# Editing a minibinder against an AraC-type domain protein

The target was an AraC-type arabinose-binding/dimerisation domain-containing protein from Eurotiomycetes.

Target sequence: MTSSARAQDENLVRSWGFSTVFTWRDEPDTYYPPHSHNGLTTHLIRHGTLTIAFPKDGGAKKMYGPGSRIDVDAGQLHEVWIGYEGCEYVIGE

Starting minibinder: SIEEARKHVKSLSPDDLKEFKQLIKEFADGDGKEEEASNKLKKFLFAKFGLPVDEKSLYKVVKPFIAVIMQ

In silico complex, binder last:
């Protein structure tokens, strides 16, 4: 079930120093209103697109596709829009 | 909602939070143990947060928790 490519991406994120690593998939057009969390997190996009904005840093939206790494600092407020194809990404924490 | 999820997460002990993250990971992995992972996660949600969640609602209920904890 887990492909070697998925496992390789998860291993890559572990090699960056994240101890909790898993692949998450959001349905098309999923929206996350502004939120934050206590720890540094990373997101490695595997499929689809994810658009993110940082309201406290100007709020400019930036879309990311496969291969992109997106880091969110502890406490950093962010807002997320999942693309029309959905988005699969490896979360590291 | 994200606000409600944050309140629930704050109520967890460090050990319970570690367990919760592991259960979310197992739910997301989908490695042929999806039913077992879903059942464990549903039990945790009920035991710790009082949330009775069925299989159809599980993804939607878990999503705000992921946002608060690790997204």
């Amino acid at each position: 079930m887990t492909s070697s490519a998925r496992a390789q991406d998860e291993n890559l994120v572990r090699s960056w120093g994240f101890s909790t690593v898993f692949t998450w998939r959001d349905e098309p057009d999923t929206y996350y209103p502004p939120h934050s969390h206590n720890g540094l997190t990373t997101h490695l996009i595997r499929h689809g697109t994810l658009t993110i904005a940082f309201p406290k840093d100007g709020g400019a939206k930036k879309m990311y596709g496969p291969g992109s790494r997106i880091d969110v600092d502890a406490g950093q407020l962010h807002e997320v829009w999942i693309g029309y194809e959905g988005c699969e990404y490896v979360i590291g924490e | 909602s994200i606000e409600e999820a944050r309140k629930h997460v704050k109520s967890l002990s460090p050990d319970d939070l570690k367990e919760f993250k592991q259960l979310i990971k197992e739910f997301a992995d989908g490695d042929g143990k999806e039913e077992e992972a879903s059942n464990k996660l549903k039990k945790f949600l009920f035991a710790k947060f009082g949330l009775p969640v069925d299989e159809k609602s599980l993804y939607k209920v878990v999503k705000p928790f992921i946002a608060v904890i690790m997204q």

All structures and changes in binding described here were predicted by computation, and none was measured.

## Trial 1: V68→F

V68, on the binder's helix 4, only grazed the target's S36 and H37. In the V68→F variant, predicted recognition of the target was poorer, so the starting sequence remained the working design. The variant could not be placed reliably, perhaps because the ring found little room beside that target loop.

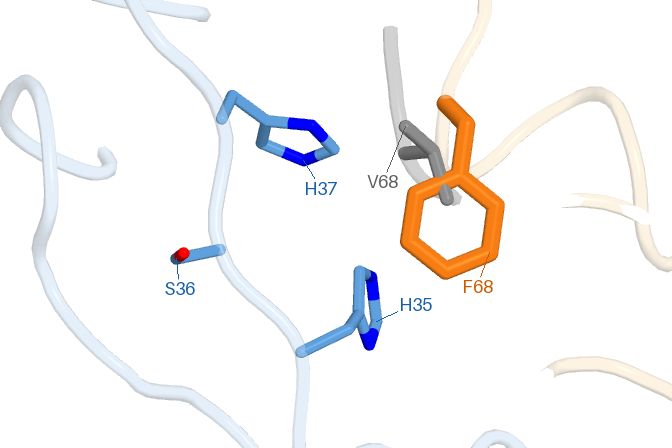
V68→F near target H35, S36 and H37, with the old side chain gray, the new one orange and target residues blue. Here and below, any dashes link polar atoms that lie close in one sampled model; the discussion ignores those that don't recur across predictions.

## Trial 2: D31→R

D31 sat in a binder loop without a stable partner on the target. D31→R gave a binder predicted to be on par with the working design, and was not kept. The arginine paired with target E88 but approached the target's positive R6 and R46, while binder Y59 lost its hydrogen bond to target D26. These effects may have cancelled.

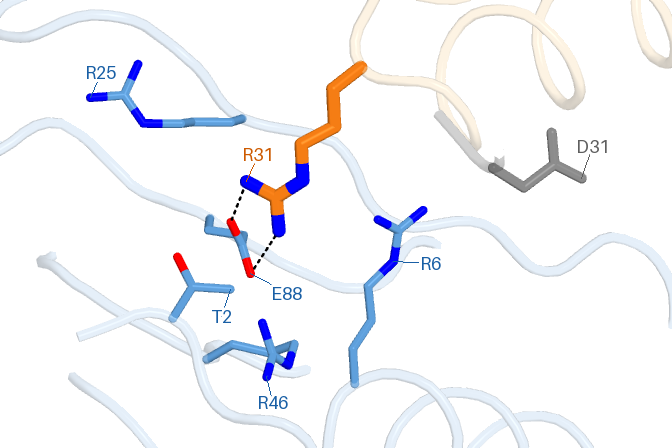
D31→R near target R6, R25, R46 and E88, with the old binder superposed on the new pose.

## Trial 3: M70→N

M70, near the end of helix 4, rested against the target's strand residues F22, I91 and E93. The complex bearing M70→N was predicted to be far looser, and methionine stayed. No dependable binding mode emerged. A short polar amide was probably a poor match for the nonpolar surface of F22 and I91.

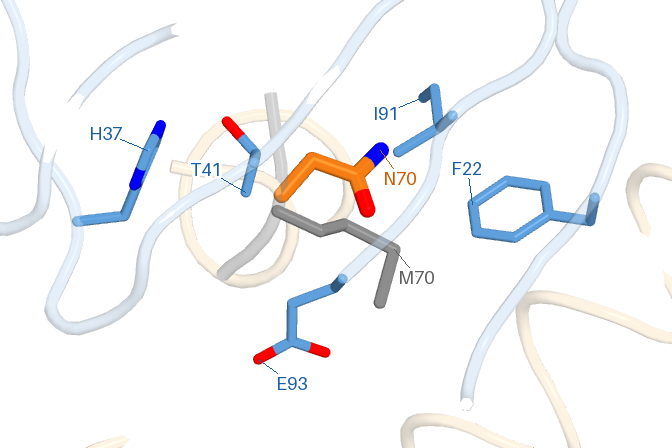
M70→N superposed on the earlier pose, near target F22, I91 and E93.

## Trial 4: Q71→S

The binder's terminal Q71 touched target Y32 and hydrogen-bonded to Y89, while its backbone bonded to H37 and H78. When Q71→S was introduced, predicted binding declined, and the edit was dropped. The variant's position was uncertain, but serine may have been too short to reach the tyrosines.

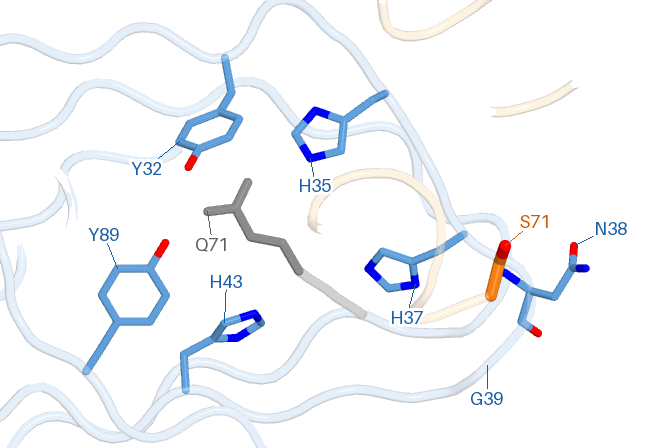
Q71→S superposed on the earlier pose, near target Y32, H35, H37 and Y89.

## Trial 5: M70→R

M70→R put a long, charged side chain where methionine met target F22, I91 and E93. Applied to the working design, it strongly disfavored modelled binding and was rejected. There was no trustworthy complex to inspect. Taken with the asparagine result, this suggested that length could not substitute for hydrophobicity, even with an acidic residue nearby.

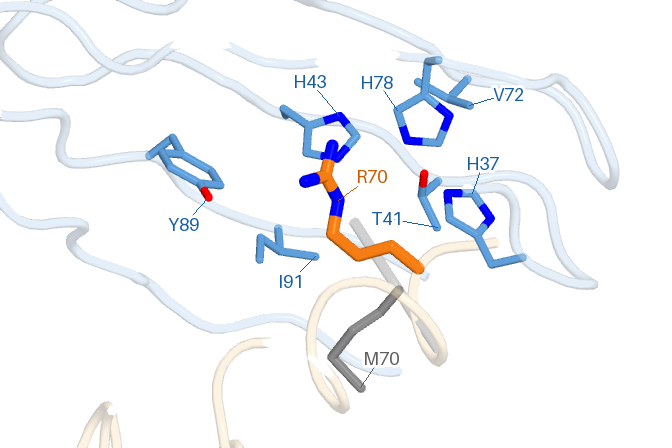
M70→R superposed on the earlier pose, near target T41, H43, Y89 and I91.

## Trial 6: F27→W

F27, on helix 2, leaned against the target's W24. F27→W was predicted to leave binding about unchanged, so phenylalanine stayed. The tryptophan still met W24, but binder A28 no longer did, so the larger ring seemed to redistribute packing without adding much.

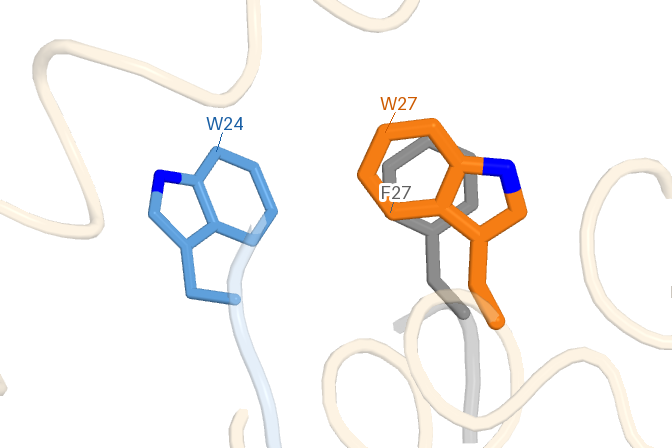
F27→W beside target W24.

## Trial 7: K63→R

K63, on helix 4, lay against target T30 and Y32. In the K63→R variant, predicted recognition improved, and this became the working design. Arginine touched the same residues, so the contacts did not explain the gain, although its flat guanidinium group may have suited the tyrosine ring better.

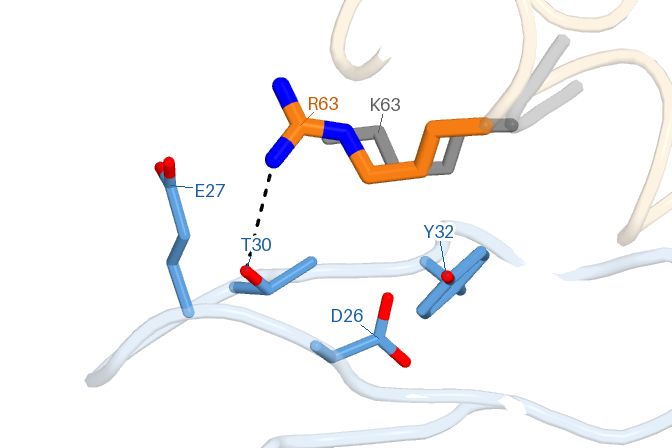
K63→R with target D26, E27, T30 and Y32.

## Trial 8: Y59→T

Y59, on helix 4, covered target W24, D26 and E27, hydrogen-bonding to D26 and the E27 backbone. Y59→T was predicted to make a poorer binder and was set aside. Threonine reached only W24. Elsewhere, binder V62, I66 and Q71 lost contacts with target W24, F22 and H35, respectively, suggesting that tyrosine helped seat the whole helix.

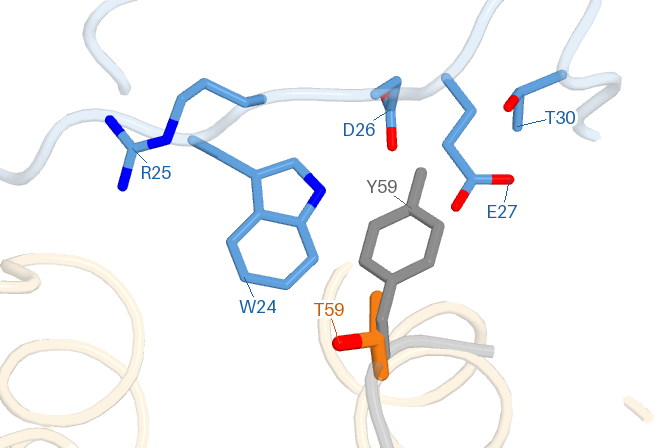
Y59→T with target W24, R25, D26 and E27.

## Trial 9: D29→E

D29, on helix 2, held the target's R6 through a salt bridge and a backbone hydrogen bond, close to the like-charged E10. The complex bearing D29→E was computed to be looser, so aspartate stayed. Glutamate avoided E10 and kept the backbone bond, but the salt bridge disappeared, as did binder Q71's bond to target H35. The extra methylene probably carried the charge out of position.

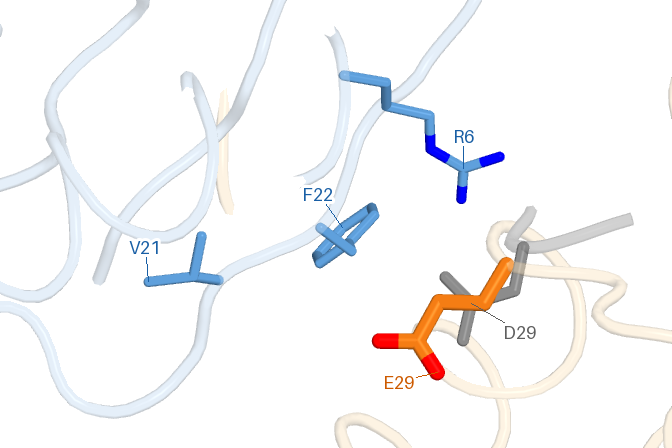
D29→E with target R6, V21 and F22.

## Trial 10: Y59→D/Q71→W

Binder Y59 lay across target W24, D26 and E27, while binder Q71 touched target Y32 and bonded to H35, H37, H78 and Y89. When Y59→D/Q71→W was introduced, predicted binding fell sharply, and neither edit was kept. No convincing arrangement was found. Lost aromatic packing at 59 and crowding at 71 were both plausible, but their effects could not be separated.

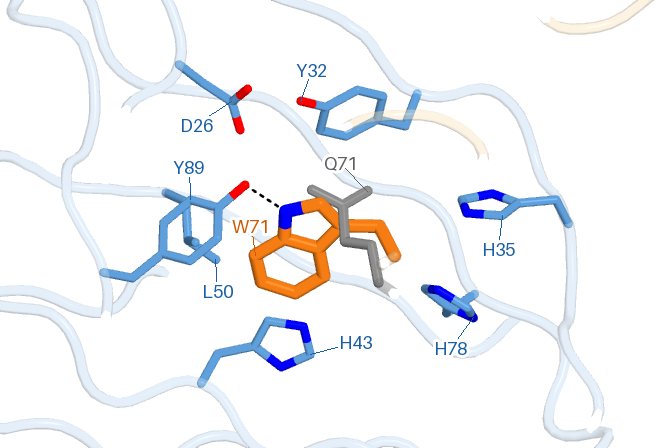
Q71→W with target Y32, H35, H78 and Y89.

## Trial 11: K25→F

K25, on helix 2, ran alongside the target's F22. Applied to the working design, K25→F heavily disfavored computed binding and was discarded. The variant had no well-defined position on the target. A rigid ring may not have fitted where a slender, flexible lysine did, or the charge may have mattered.

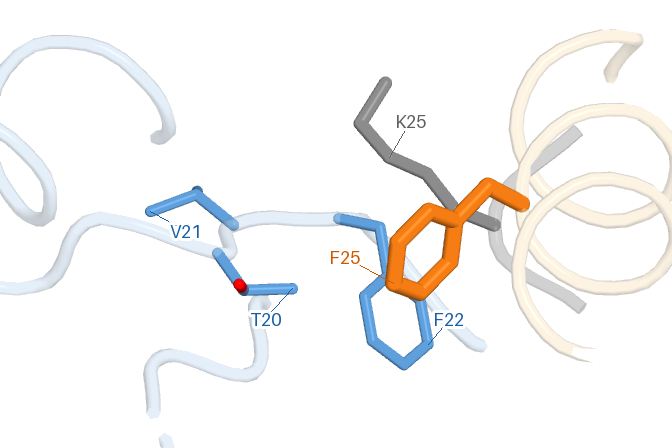
K25→F with target T20, V21 and F22.

## Trial 12: M70→F

In the working design at this point, M70 touched only target F22. M70→F was predicted to strengthen binding greatly and was carried forward with K63→R. The ring spanned target T20, F22, I91 and E93, its backbone hydrogen-bonded to T41 and H43, and binder Q71 gained contact with target V80. A broad hydrophobic side chain apparently filled this site better and settled the neighboring backbone.

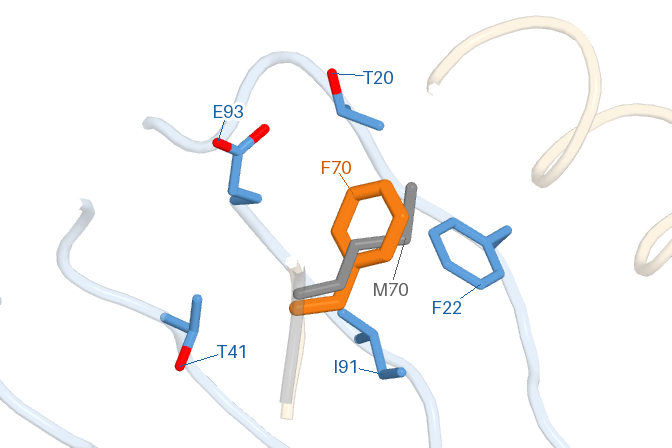
M70→F with target T20, F22, T41, I91 and E93.

## Trial 13: P64→G

P64 sat within helix 4 and made no persistent contact with the target. Predicted recognition improved in the P64→G variant, which became the working design. Glycine made no lasting contact either, but the adjacent R63 gained a salt bridge to target E27, while binder A67 drew away from target H35. The benefit was probably indirect, with removal of proline's constraint letting the helix adjust.

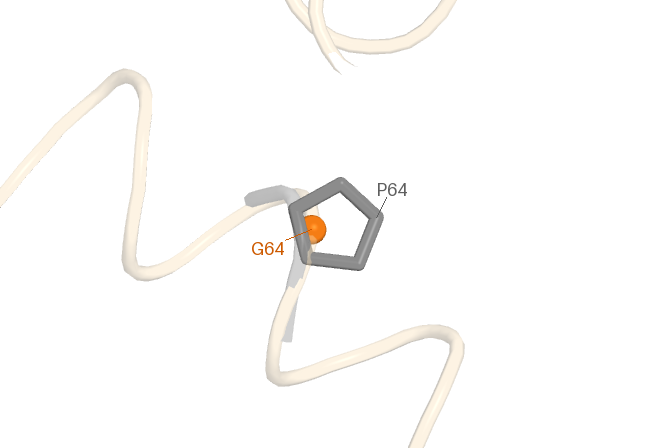
P64→G, with no target residue near enough to be drawn.

## Trial 14: K25→W/A28→L

On helix 2, K25 and A28 both touched target F22, and A28 also met W24 and made a backbone hydrogen bond to target R25. K25→W/A28→L was predicted to give a far poorer binder and was not adopted. The complex could not be modelled with confidence. Added bulk may have pushed the helix off the target strand, consistent with K25→F, though either edit could have been responsible.

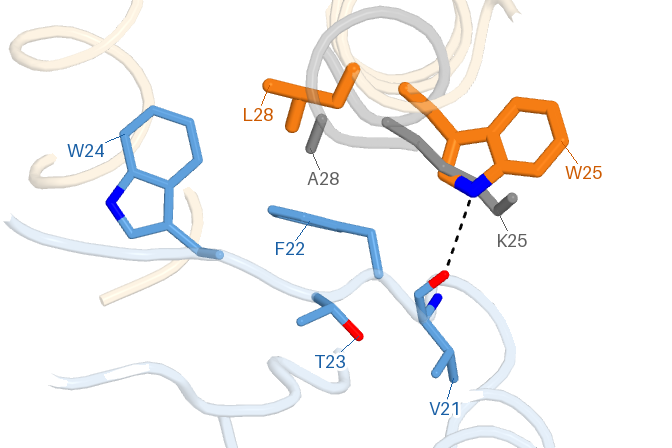
K25→W/A28→L with target V21, F22, T23 and W24.

## Trial 15: Y59→T

Y59 now rested on target W24 and E27 and bonded to the backbone of R25. With Y59→T in this newer background, the modelled complex was again looser, and tyrosine stayed. Threonine kept only W24, and binder R63 traded its bonds to target E27 and T30 for a salt bridge with D26. The short side chain again seemed unable to span the site.

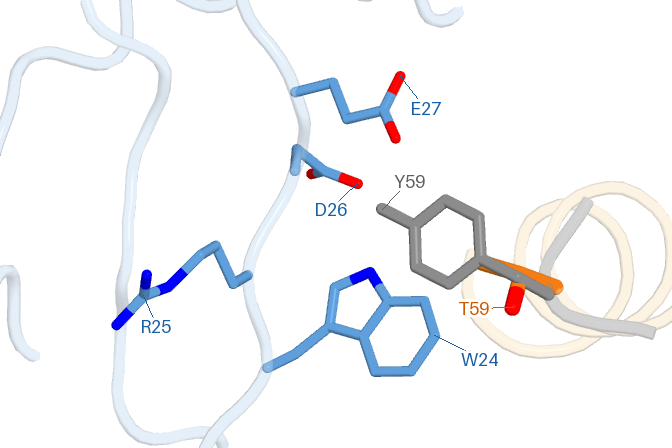
Y59→T beside target W24, R25, D26 and E27.

## Trial 16: Y59→R

Y59→R placed a long, positive side chain where tyrosine met target W24, R25 and E27. Once it was introduced, predicted binding declined, leaving the working design unchanged. Arginine preserved the W24 contact and the bond to the R25 backbone, but lost E27 and brought like charge close to R25. Binder R63 also lost its bonds to target E27 and T30, and binder Q71 left target V80. Reach alone appeared insufficient to replace a neutral aromatic ring.

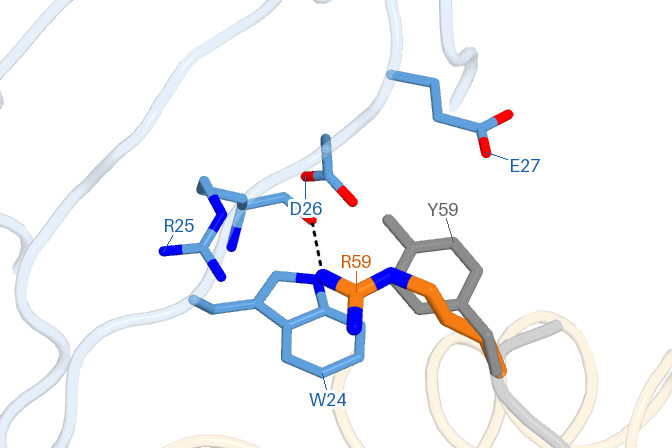
Y59→R with target W24, R25, D26 and E27.

## Trial 17: E34→D/A67→M

E34, in a binder loop, had no regular target partner, and A67, on helix 4, touched target Y32. Together, E34→D/A67→M favored predicted binding, and both edits were kept. D34 remained unengaged, while M67 reached target Y32 and H35.

Binder K25 gained a hydrogen bond to the target's V21 backbone, binder A28 gained one to target R6, and binder D31 settled against target R25. In exchange, A28 left target W24 and binder Q71 lost bonds to target H35 and H43. Methionine was the edit in direct contact, but neither was tested alone.

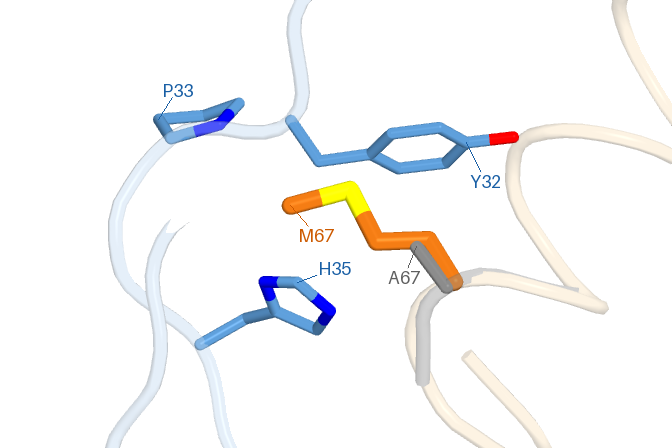
A67→M with target Y32, P33 and H35.

## Trial 18: M67→V

Binder M67 lay against target Y32 and H35. M67→V was predicted to weaken binding, so methionine stayed. Valine touched both rings, but binder R63 lost packing against target W24 and T30, and binder D31 against target R25. New contacts from binder A28 to target W24 and binder Q71 to target D26 apparently did not compensate. Methionine's length and flexibility may have seated the helix better than a short, β-branched side chain.

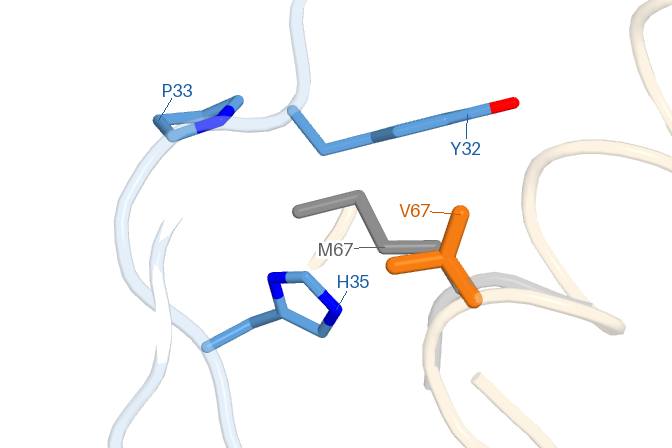
M67→V with target Y32, P33 and H35.

## Trial 19: F70→S

Binder F70 covered target T20, F22, I91 and E93, with backbone bonds to T41 and H43. Predicted recognition was far poorer in the F70→S variant, which was dropped. Serine merely brushed target H37, T41 and E93, and binder A28 regained target W24 but lost its bond to target R6. The small polar side chain probably left the hydrophobic site unfilled.

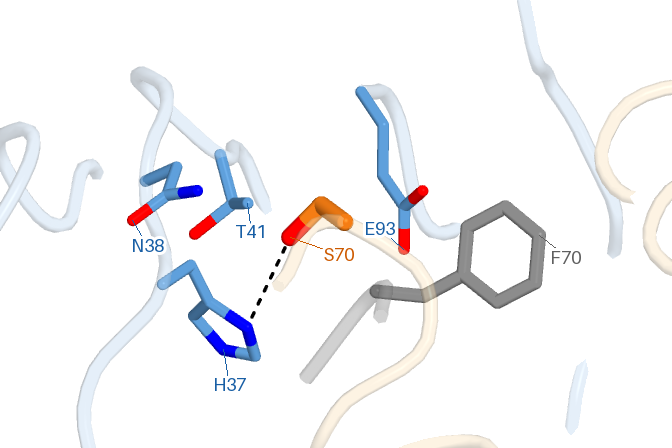
F70→S near target H37, N38, T41 and E93, with the old binder superposed on the new pose.

## The final design and the target's preferences

The best design came from trial 17 and carried E34→D/K63→R/P64→G/A67→M/M70→F. It was predicted to bind far better than the start, with a confidently modelled interface.

Final sequence: SIEEARKHVKSLSPDDLKEFKQLIKEFADGDGKDEEASNKLKKFLFAKFGLPVDEKSLYKVVRGFIMVIFQ

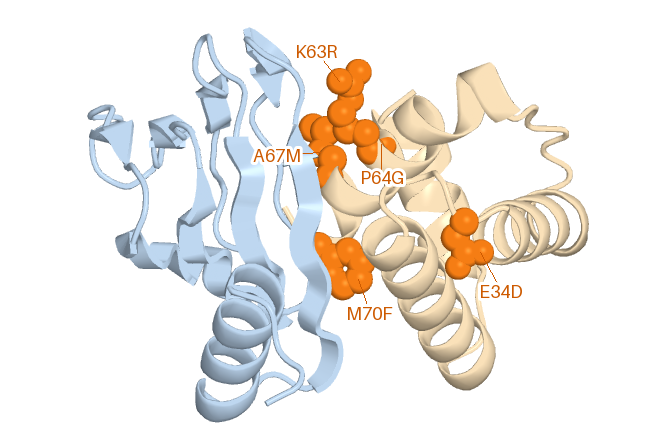
The whole final complex, with the target pale blue, the binder pale orange and side chains that differ from the start as orange spheres.

The predictions most clearly favored a large hydrophobic side chain at binder position 70, against target F22 and I91. Phenylalanine far outdid methionine, while asparagine, arginine and serine were all very costly. Along the same helix, they favored tyrosine over threonine or arginine at 59, beside target W24, and arginine over lysine at 63, against target T30 and Y32. Glycine was preferred to proline at 64, and methionine to valine at 67, against target Y32 and H35. At the terminus, glutamine at 71, hydrogen-bonded to target Y89, fared better than serine.

On helix 2, the predictions favored leaving the original residues in place: flexible K25 and small A28 against target F22, and short, acidic D29 near target R6. Position 27 accepted either phenylalanine or tryptophan against target W24. The changes they argued against most strongly were added bulk where helix 2 met the target strand and any polar replacement at position 70.